# Editing an antibody Fv against a bacterial thioredoxin

The target is a thioredoxin from Actinomycetota, possibly a single domain of the full protein. The site of interest spans helix, loop and strand, and mixes charged side chains with hydrophobic ones.

Target sequence: MLIGKPGCHLCDDARVVIDQVISQFRQENPAAEISYVEQNILEDEELLRIHHDEIPVLKINGLVHNFWKIDPERFRAALEKLVS

Starting antibody Fv: VH: EVQLLESGGGLVQPGGSLRLSCAASGFTFSSHVMSWVRQAPGKGLEWVSSIFETGEYIYYADSVKGRFTISRDNSKNTLYLQMNSLRAEDTAVYYCARTGARGDSPPEYLGVWGQGTTVTVSS VL: QAVLTQPASLSASPGASASLTCTLRSGISVGGYSIYWYQQKPGSPPQYLLRYFDDFNKQQGSGVPSRFSGSKDASANAGILLISGLQSEDEADYYCMIITSSGDVFGGGTKLTVL

Co-folded model of the target and the binder:
């Protein structure tokens, strides 16, 4: 899950990285079930209060993976660990 | 040079009111979350209130809800705190603080502070 | 029961290291929070030092020397500010802070003395 908001440049950059990593991961792991959702932080006051200075926030299975900028190699490694 | 200058502090009786101002300069004021943080004499820091860039989201500490009102005038680069129904425990130095703007780098939360203005609530 | 607990004082020698703790109360886990650190010298406003969530998600404040660093001790449910190579100008009050759904919460502060 990516927590962000409209008009957030870092959120747009994160989405590009996420799309690239997930697309490659699905090609290499066709049997793996992976879903990706986005949450607009402005639609959840509690997330806004907690994370407003940390967006974008990438969570994998409910746990924070990255704030701000996503390292594609670290993200790929985290996904690979989940399917091994 | 980024600067925050608080004013409007003073001596007031319990139940009285004061309005604090924070004049901002050297940055795009409307792009920053602004906060008030207070420090009682000889005590630690206590967050009071925060207001988002256009005033769209406002948060208060429980100790001041219903008595204090944060506001901003982005055309005057000024942050305000209206303090009503003042109590002795509101006696403190009141700091204006800025959180950095969101950009290519993570913002510095409460990254810039003013020198503070002193509020004394005493009979 | 304070949300964040810091020891009132700590002393260390010049050139040594100081480890300042910020303990979260039971019922909240340090692993879920960014721990923010502020330095305050007498007669001055606080200054932002750094924040730490984990080794991949942290930020050094602008102009803050690299001898200041953050970490966490999960077994103690605590954030840690490490100051290495202590200098006399590091003598100050140090506050930790977390952002919760009900507001920003500061610890009580630790007075660091460099002897």
């Amino acid at each position: 899950m990516l927590i962000g908001k409209p008009g957030c440049h870092l959120c747009d950059d994160a989405r590009v990285v996420i799309d690239q990593v997930i697309s490659q991961f699905r090609q290499e792991n066709p049997a793996a079930e992976i879903s990706y959702v986005e949450q607009n932080i402005l639609e959840d006051e509690e997330l806004l209060r907690i994370h407003h200075d940390e967006i974008p926030v990438l969570k994998i299975n409910g746990l924070v993976h990255n704030f701000w900028k996503i390292d594609p190699e670290r993200f790929r490694a985290a996904l690979e660990k989940l399917v091994s | 040079e980024v600067q925050l200058l608080e004013s409007g502090g003073g001596l007031v009786q319990p139940g009285g009111s004061l309005r604090l101002s924070c004049a901002a300069s050297g940055f795009t004021f409307s792009s920053h979350v602004m906060s008030w943080v207070r420090q009682a004499p000889g005590k630690g820091l206590e967050w009071v209130s925060s207001i988002f860039e256009t005033g769209e989201y406002i948060y208060y500490a429980d100790s001041v809800k219903g008595r204090f009102t944060i506001s901003r005038d982005n055309s005057k680069n000024t942050l305000y705190l209206q303090m009503n129904s003042l109590r002795a425990e509101d006696t403190a130095v009141y700091y204006c603080a800025r959180t950095g703007a969101r950009g290519d780098s993570p913002p510095e939360y409460l990254g810039v502070w003013g020198q503070g203005t002193t509020v004394t609530v005493s009979s | 029961q304070a949300v964040l607990t810091q020891p009132a004082s700590l002393s260390a020698s010049p050139g040594a290291s100081a480890s300042l703790t910020c303990t979260l109360r039971s019922g909240i886990s340090v692993g879920g929070y960014s721990i923010y650190w502020y330095q305050q010298k007498p007669g001055s406003p606080p200054q932002y030092l750094l924040r730490y969530f984990d080794d991949f998600n942290k930020q050094q404040g602008s102009g803050v020397p690299s001898r200041f660093s953050g970490s966490k001790d999960a077994s103690a449910n605590a954030g840690i500010l490490l100051i290495s190579g202590l200098q006399s100008e590091d003598e100050a009050d140090y506050y930790c802070m977390i952002i919760t759904s009900s507001g920003d919460v500061f610890g009580g502060g630790t007075k660091l003395t460099v002897l």

Every structure and binding verdict here comes from a computed prediction, not a measurement. Antibody residues are labelled heavy or light, and unlabelled residues belong to the target. Numbering runs sequentially along each chain. Each mutant is made from, and compared with, the best design so far, called the template.

At the start, heavy CDR-H2 and light CDR-L3 lie along the largely helical stretch from L42 to R49. Heavy CDR-H3 covers the loop from H52 to I55, while light CDR-L2 meets the strand from V64 to F67.

## Heavy D104N/light S101R

The heavy D104N/light S101R mutant shows reduced predicted binding. In the template, heavy D104 makes a backbone hydrogen bond with K69, and light S101 rests against E46. The mutant cannot be placed reliably on the target, so contacts do not explain the loss or identify the edit responsible.

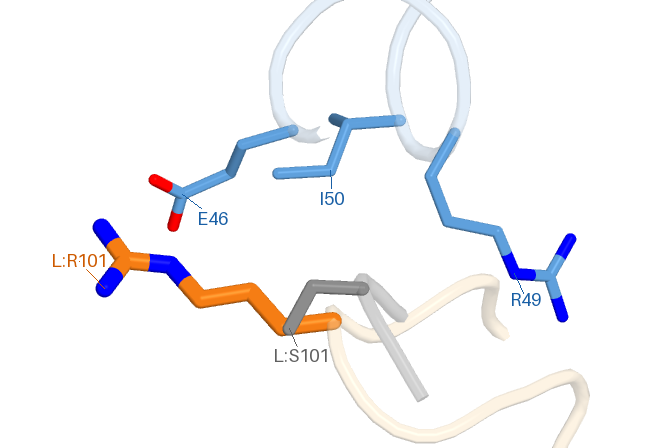
Light S101R is shown near E46, R49 and I50, with the old side chain gray, the new one orange and target residues blue. The close-ups each come from a single predicted structure, whose polar contacts are dashed; the text counts only contacts that most of the models share.

## Light R51K/light D54Q

Basically, light R51K/light D54Q pushes predicted binding downward. Light R51, a framework residue, forms a salt bridge with D53 and lies against W68, while light D54 only grazes R74. Lysine keeps the charge but lacks arginine's flat guanidinium group, which may suit an acid beside an aromatic ring. That remains a guess, since the edits come together and the mutant's placement is uncertain.

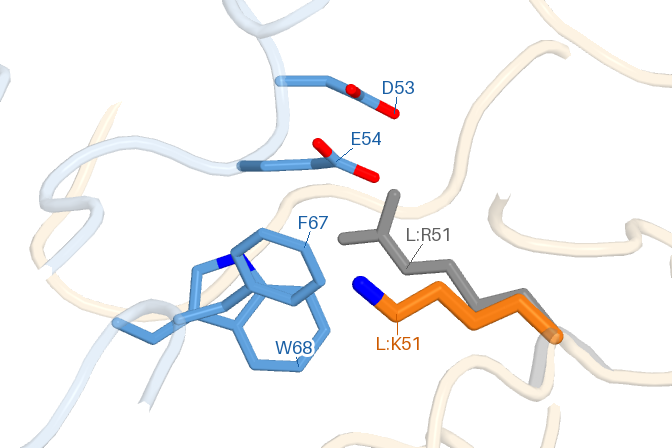
Light R51K is laid onto the earlier design's pose beside D53, E54, F67 and W68.

## Heavy Y109R/light S101I

When you put heavy Y109R/light S101I into the binder, predicted affinity rises. Heavy Y109 in CDR-H3 simply leans on H52 and D53, whereas arginine hydrogen-bonds to H52 and forms a salt bridge with D53. In CDR-L3, light I101 keeps the E46 contact and reaches the hydrophobic I50.

There are costs. Heavy R109 sits near the positive R49, light S34 loses its hydrogen bond to E54, and light Y36 and light R51 lose their polar links to D53. Either edit could outweigh these, and both enter the template.

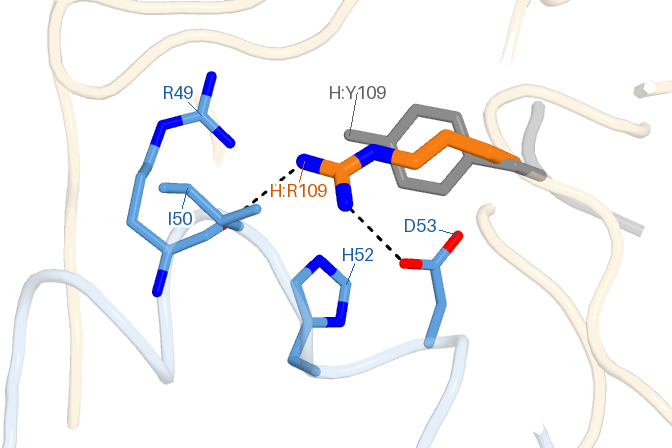
Heavy Y109R is shown with R49, I50, H52 and D53.

## Heavy R102L

The heavy R102L substitution enhances predicted affinity. Arginine at this CDR-H3 position puts a positive charge close to K5. Leucine removes that charge and settles against D53 and I55. The likely benefit is relief from repulsion together with a better nonpolar fit, and heavy L102 is carried forward.

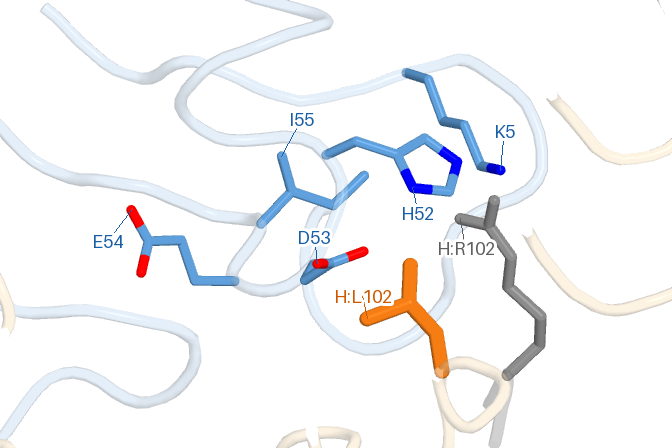
Heavy R102L is shown with K5 and the loop from H52 to I55.

## Heavy G103D/light F53N

The heavy G103D/light F53N mutant shows weaker modelled binding. Light F53 covers V64 and F67, a hydrophobic patch on the strand, but the smaller, polar asparagine reaches only F67. Heavy position 103 stays peripheral, brushing L10 before and H9 and L10 after. Elsewhere, light S34 regains its bond to E54 and light I101 leaves I50. Lost hydrophobic cover is a plausible cause, though neither edit is tested alone.

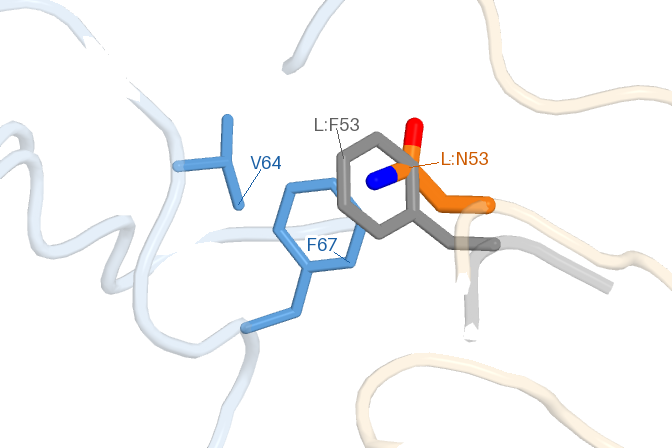
Light F53N is shown beside V64 and F67.

## Heavy D104S

Basically, heavy D104S leaves predicted binding about where it is. In this template the aspartate hydrogen-bonds to H9, while serine only skims L10. That bond seems to be worth little, perhaps because water can replace it. The template keeps its aspartate.

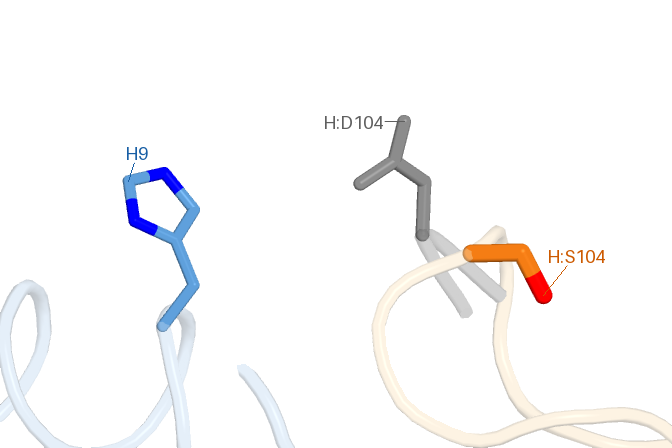
Heavy D104S is shown beside H9.

## Heavy E56R/light F56Y

When you put heavy E56R/light F56Y into the binder, computed affinity holds. Heavy position 56 has no lasting contact with the target in either form, which probably explains why it tolerates a charge reversal. At light position 56, tyrosine lies against R74 just as phenylalanine does. Neither edit is kept.

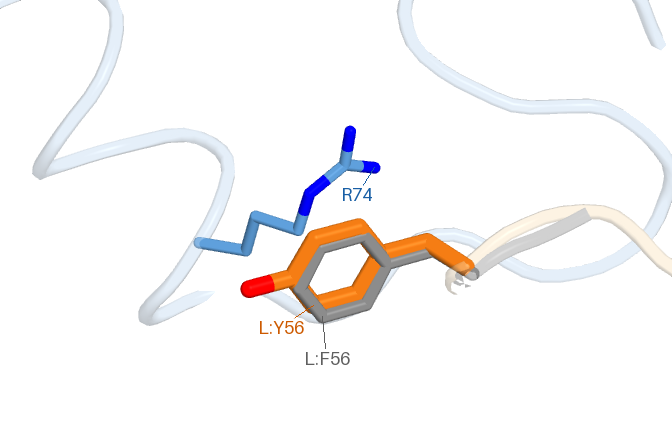
Light F56Y is shown beside R74.

## Heavy P107R

The heavy P107R substitution reduces predicted affinity. Arginine keeps proline's contact with D53 and adds a hydrogen bond to the I55 backbone, but heavy L102 loses touch with D53. The contacts alone give no clear reason for the drop. Proline restricts the backbone, so it may help hold CDR-H3 in a useful shape.

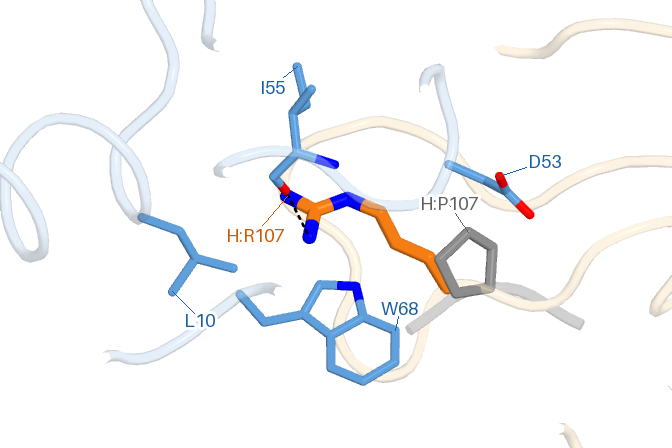
Heavy P107R is shown with L10, D53, I55 and W68.

## Heavy E53H

The heavy E53H mutant shows essentially unchanged predicted binding. The CDR-H2 glutamate hydrogen-bonds to H52, while histidine finds no regular partner. Light I101 also slips off I50, but heavy R109 gains a hydrogen bond to the R49 backbone and light S34 bonds to E54. These shifts may offset each other, and the template stays as it is.

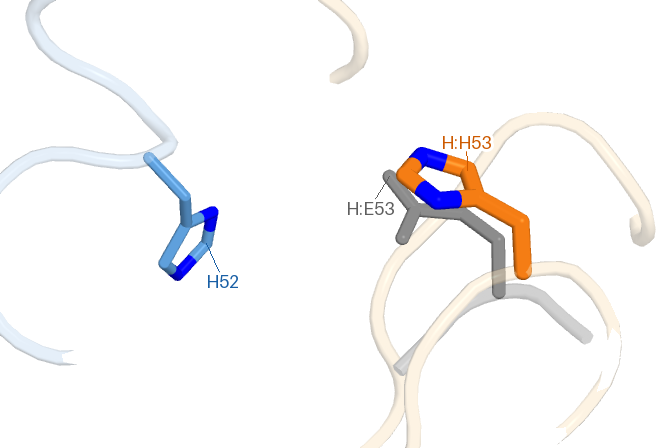
Heavy E53H is shown beside H52.

## Heavy P107M/light I101E

Basically, heavy P107M/light I101E pushes modelled binding down. Methionine still touches D53, although heavy L102 shifts from D53 to L48 and heavy Y59 picks up E45. Light E101 keeps the backbone hydrogen bond with R49 but loses I50 and sets a negative charge beside E46. Repulsion could explain the result, as could losing the proline again.

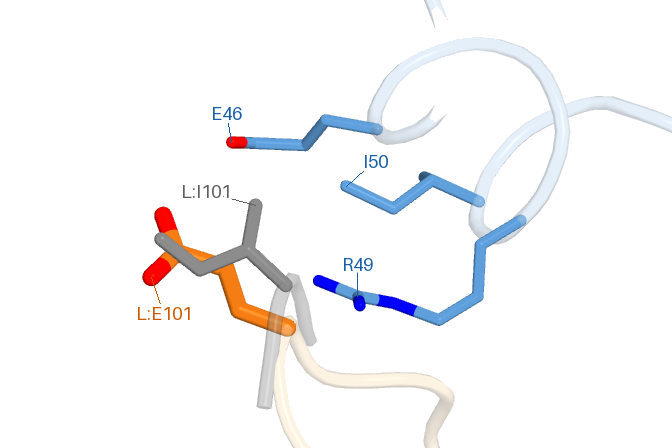
Light I101E is shown with E46, R49 and I50.

## Heavy Y57M

When you put heavy Y57M into the binder, predicted affinity holds about steady. Methionine preserves tyrosine's contacts with E45 and L48 but cannot reproduce its hydrogen bond to the L42 backbone. Covering the helix therefore seems to matter more than that bond. The template retains tyrosine.

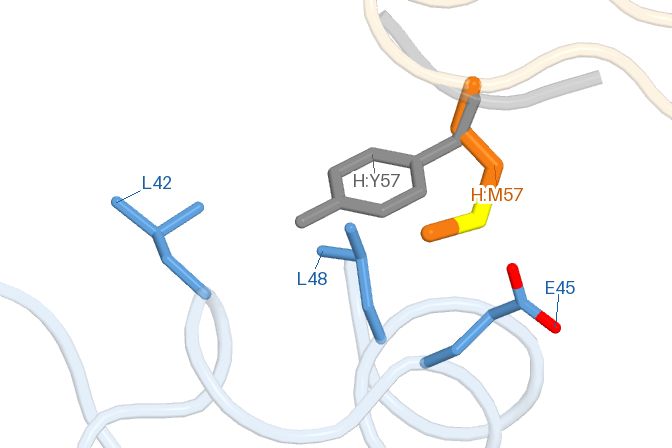
Heavy Y57M is shown with L42, E45 and L48.

## Heavy F52I/light N57Y

The heavy F52I/light N57Y pair sharply reduces predicted affinity. Heavy F52 lies across L48 and H52, whereas isoleucine hardly reaches L48. Light N57 hydrogen-bonds to the backbone of H65 and F67, and tyrosine trades those bonds for a bond to N66 and contact with R74. Contacts around R49 also rearrange. Both edits remove something plausibly important, so the blame cannot be divided.

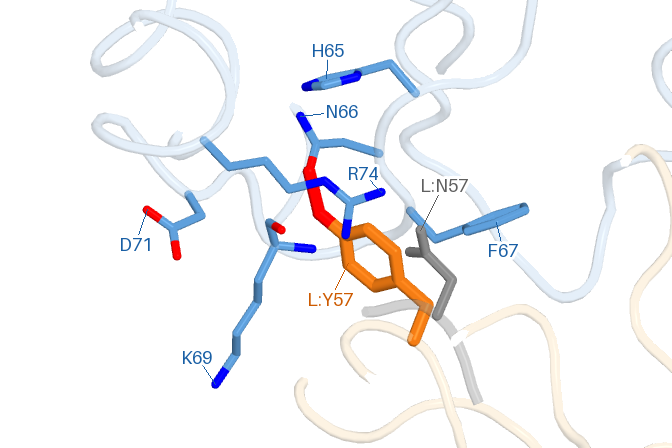
Light N57Y is shown with H65, N66, F67, K69, D71 and R74.

## Heavy L102R/heavy R109E

The heavy L102R/heavy R109E mutant shows greatly reduced predicted binding. Heavy position 102 gives up D53 and I55 and again holds a positive charge near K5. Heavy E109 loses the salt bridge to D53 and makes no stable contact, as expected of an acid facing an acid. New interactions, including a salt bridge from heavy E53 to K5, do not make up the difference. The earlier single edit already favors leucine at heavy 102, and the charge reversal probably adds to the damage.

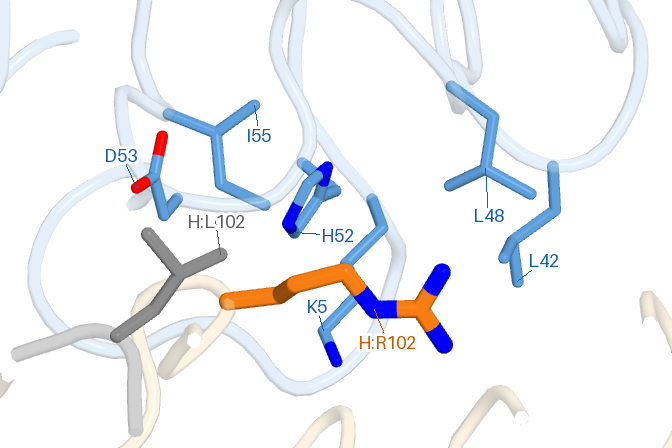
Heavy L102R is shown near K5, H52, D53 and I55, with the old binder laid onto the new pose.

## Light N57D

Basically, light N57D sends predicted binding far downward. Asparagine nestles against N66 and F67 and hydrogen-bonds to the H65 and F67 backbone. Its amide can both donate and accept, while aspartate, nearly the same shape, is charged and can only accept. The strand probably needs that donor, though the mutant yields no trustworthy complex in which to check.

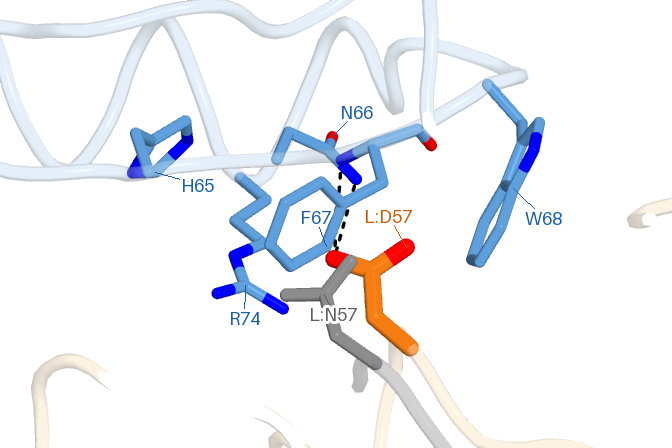
Light N57D is shown with H65, N66, F67, W68 and R74.

## Heavy S105Y/light G103E

When you put heavy S105Y/light G103E into the binder, computed affinity rises. Heavy S105 only brushes W68, but tyrosine brings a broad ring against the tryptophan. Light position 103 goes from a glancing contact with R49 to a backbone hydrogen bond, with no salt bridge despite the opposite charges.

Neighbors adjust too: heavy P106 leaves W68, heavy L102 moves from D53 to L48, and heavy E53 closes on H52. Heavy Y59 gains a hydrogen bond to E45 as heavy Y57 loses its bond to L42. The credit belongs to the pair, and both edits join the template.

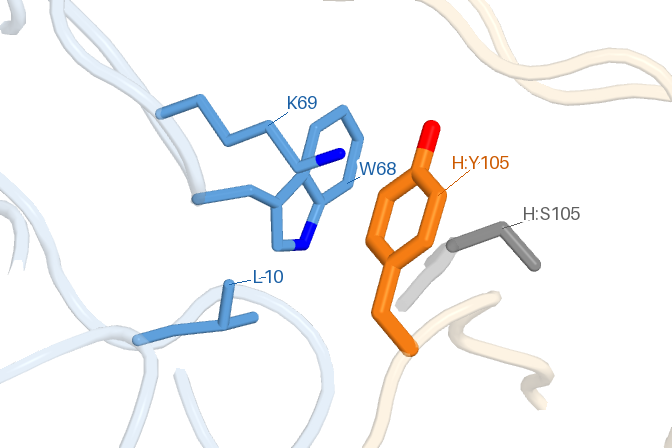
Heavy S105Y is shown with L10, W68 and K69.

## Heavy E53N/heavy L102Y

The heavy E53N/heavy L102Y pair strongly reduces modelled affinity. In this template, heavy L102 fits among K5, I41, L48, H52 and I55. Tyrosine loses I41 and L48, suggesting that a flat ring fits less well than a branched chain. Heavy N53 also lets go of H52, although heavy T99 and heavy R109 gain contact there. Either edit may contribute.

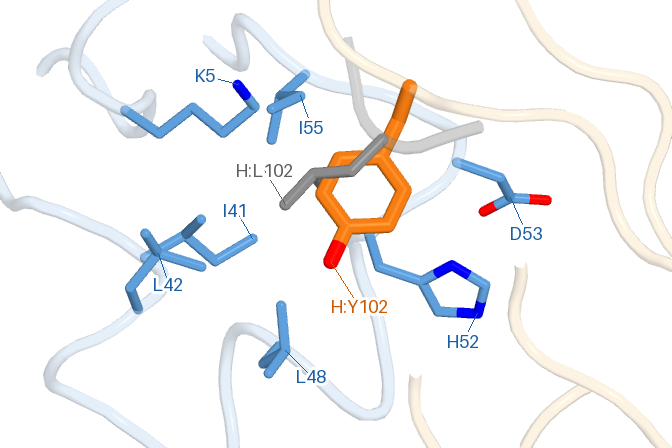
Heavy L102Y is shown among K5, I41, L48, H52 and I55.

## Heavy E53R

The heavy E53R mutant shows much weaker predicted binding. Glutamate touches H52 and hydrogen-bonds to it, whereas arginine ends up near the positive K5. Light I99 also loses contact with I50. Histidine gives up the H52 bond at little cost in an earlier template, so repulsion from K5, perhaps with added bulk, is the likelier explanation.

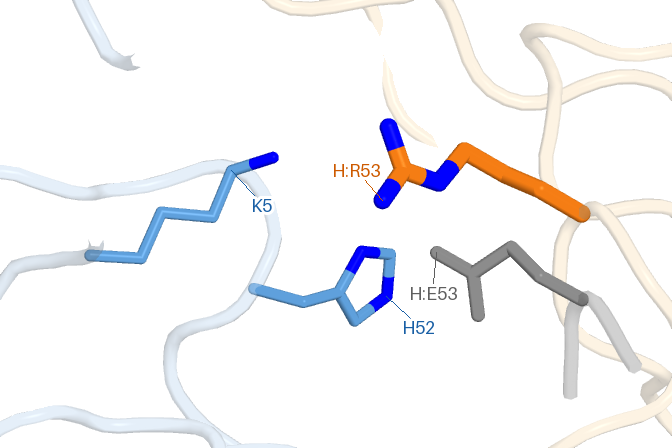
Heavy E53R is shown with K5 and H52.

## The resulting design

The best design carries heavy R102L/S105Y/Y109R and light S101I/G103E. It is predicted to bind far better than the starting Fv, with moderate confidence in the modelled interface.

Its sequence: VH: EVQLLESGGGLVQPGGSLRLSCAASGFTFSSHVMSWVRQAPGKGLEWVSSIFETGEYIYYADSVKGRFTISRDNSKNTLYLQMNSLRAEDTAVYYCARTGALGDYPPERLGVWGQGTTVTVSS VL: QAVLTQPASLSASPGASASLTCTLRSGISVGGYSIYWYQQKPGSPPQYLLRYFDDFNKQQGSGVPSRFSGSKDASANAGILLISGLQSEDEADYYCMIITISEDVFGGGTKLTVL

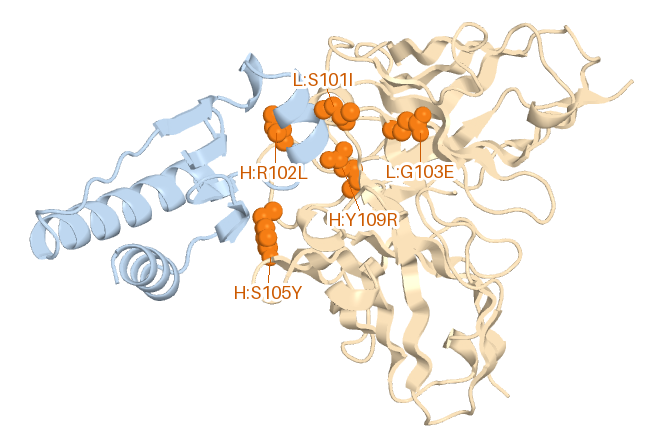
The whole final complex has the target in pale blue and the binder in pale orange, with side chains that differ from the start as orange spheres.

## What this target wants

Around the target's central loop, the predictions favor carefully placed charge. The acidic D53 and E54 take salt bridges from arginine, supplied by heavy R109 and light R51, and hydrogen bonds from light Y36 and light S34. The nearby hollow lined by I41, L48 and I55 prefers leucine at heavy 102. Because K5 borders it, arginine is best avoided at heavy 102 and heavy 53.

Along the strand, the predictions favor a neutral amide at light 57, where even aspartate is very costly. They also support aromatic cover, with light F53 on V64 and F67, heavy Y105 on W68, and heavy F52 on L48 and H52, although that evidence comes from paired edits. Proline is worth keeping at heavy 107.

On the helix, light D104 pairs with R49, and paired edits suggest a hydrophobic residue at light 101, where an acid would face E46. Heavy positions 56, 57 and 104 and light position 56 tolerate the replacements tried. Overall, the predictions favor a binder that offers positive charge to D53, keeps it away from K5, covers the hydrophobic patches and preserves its hydrogen bonds to the strand's backbone.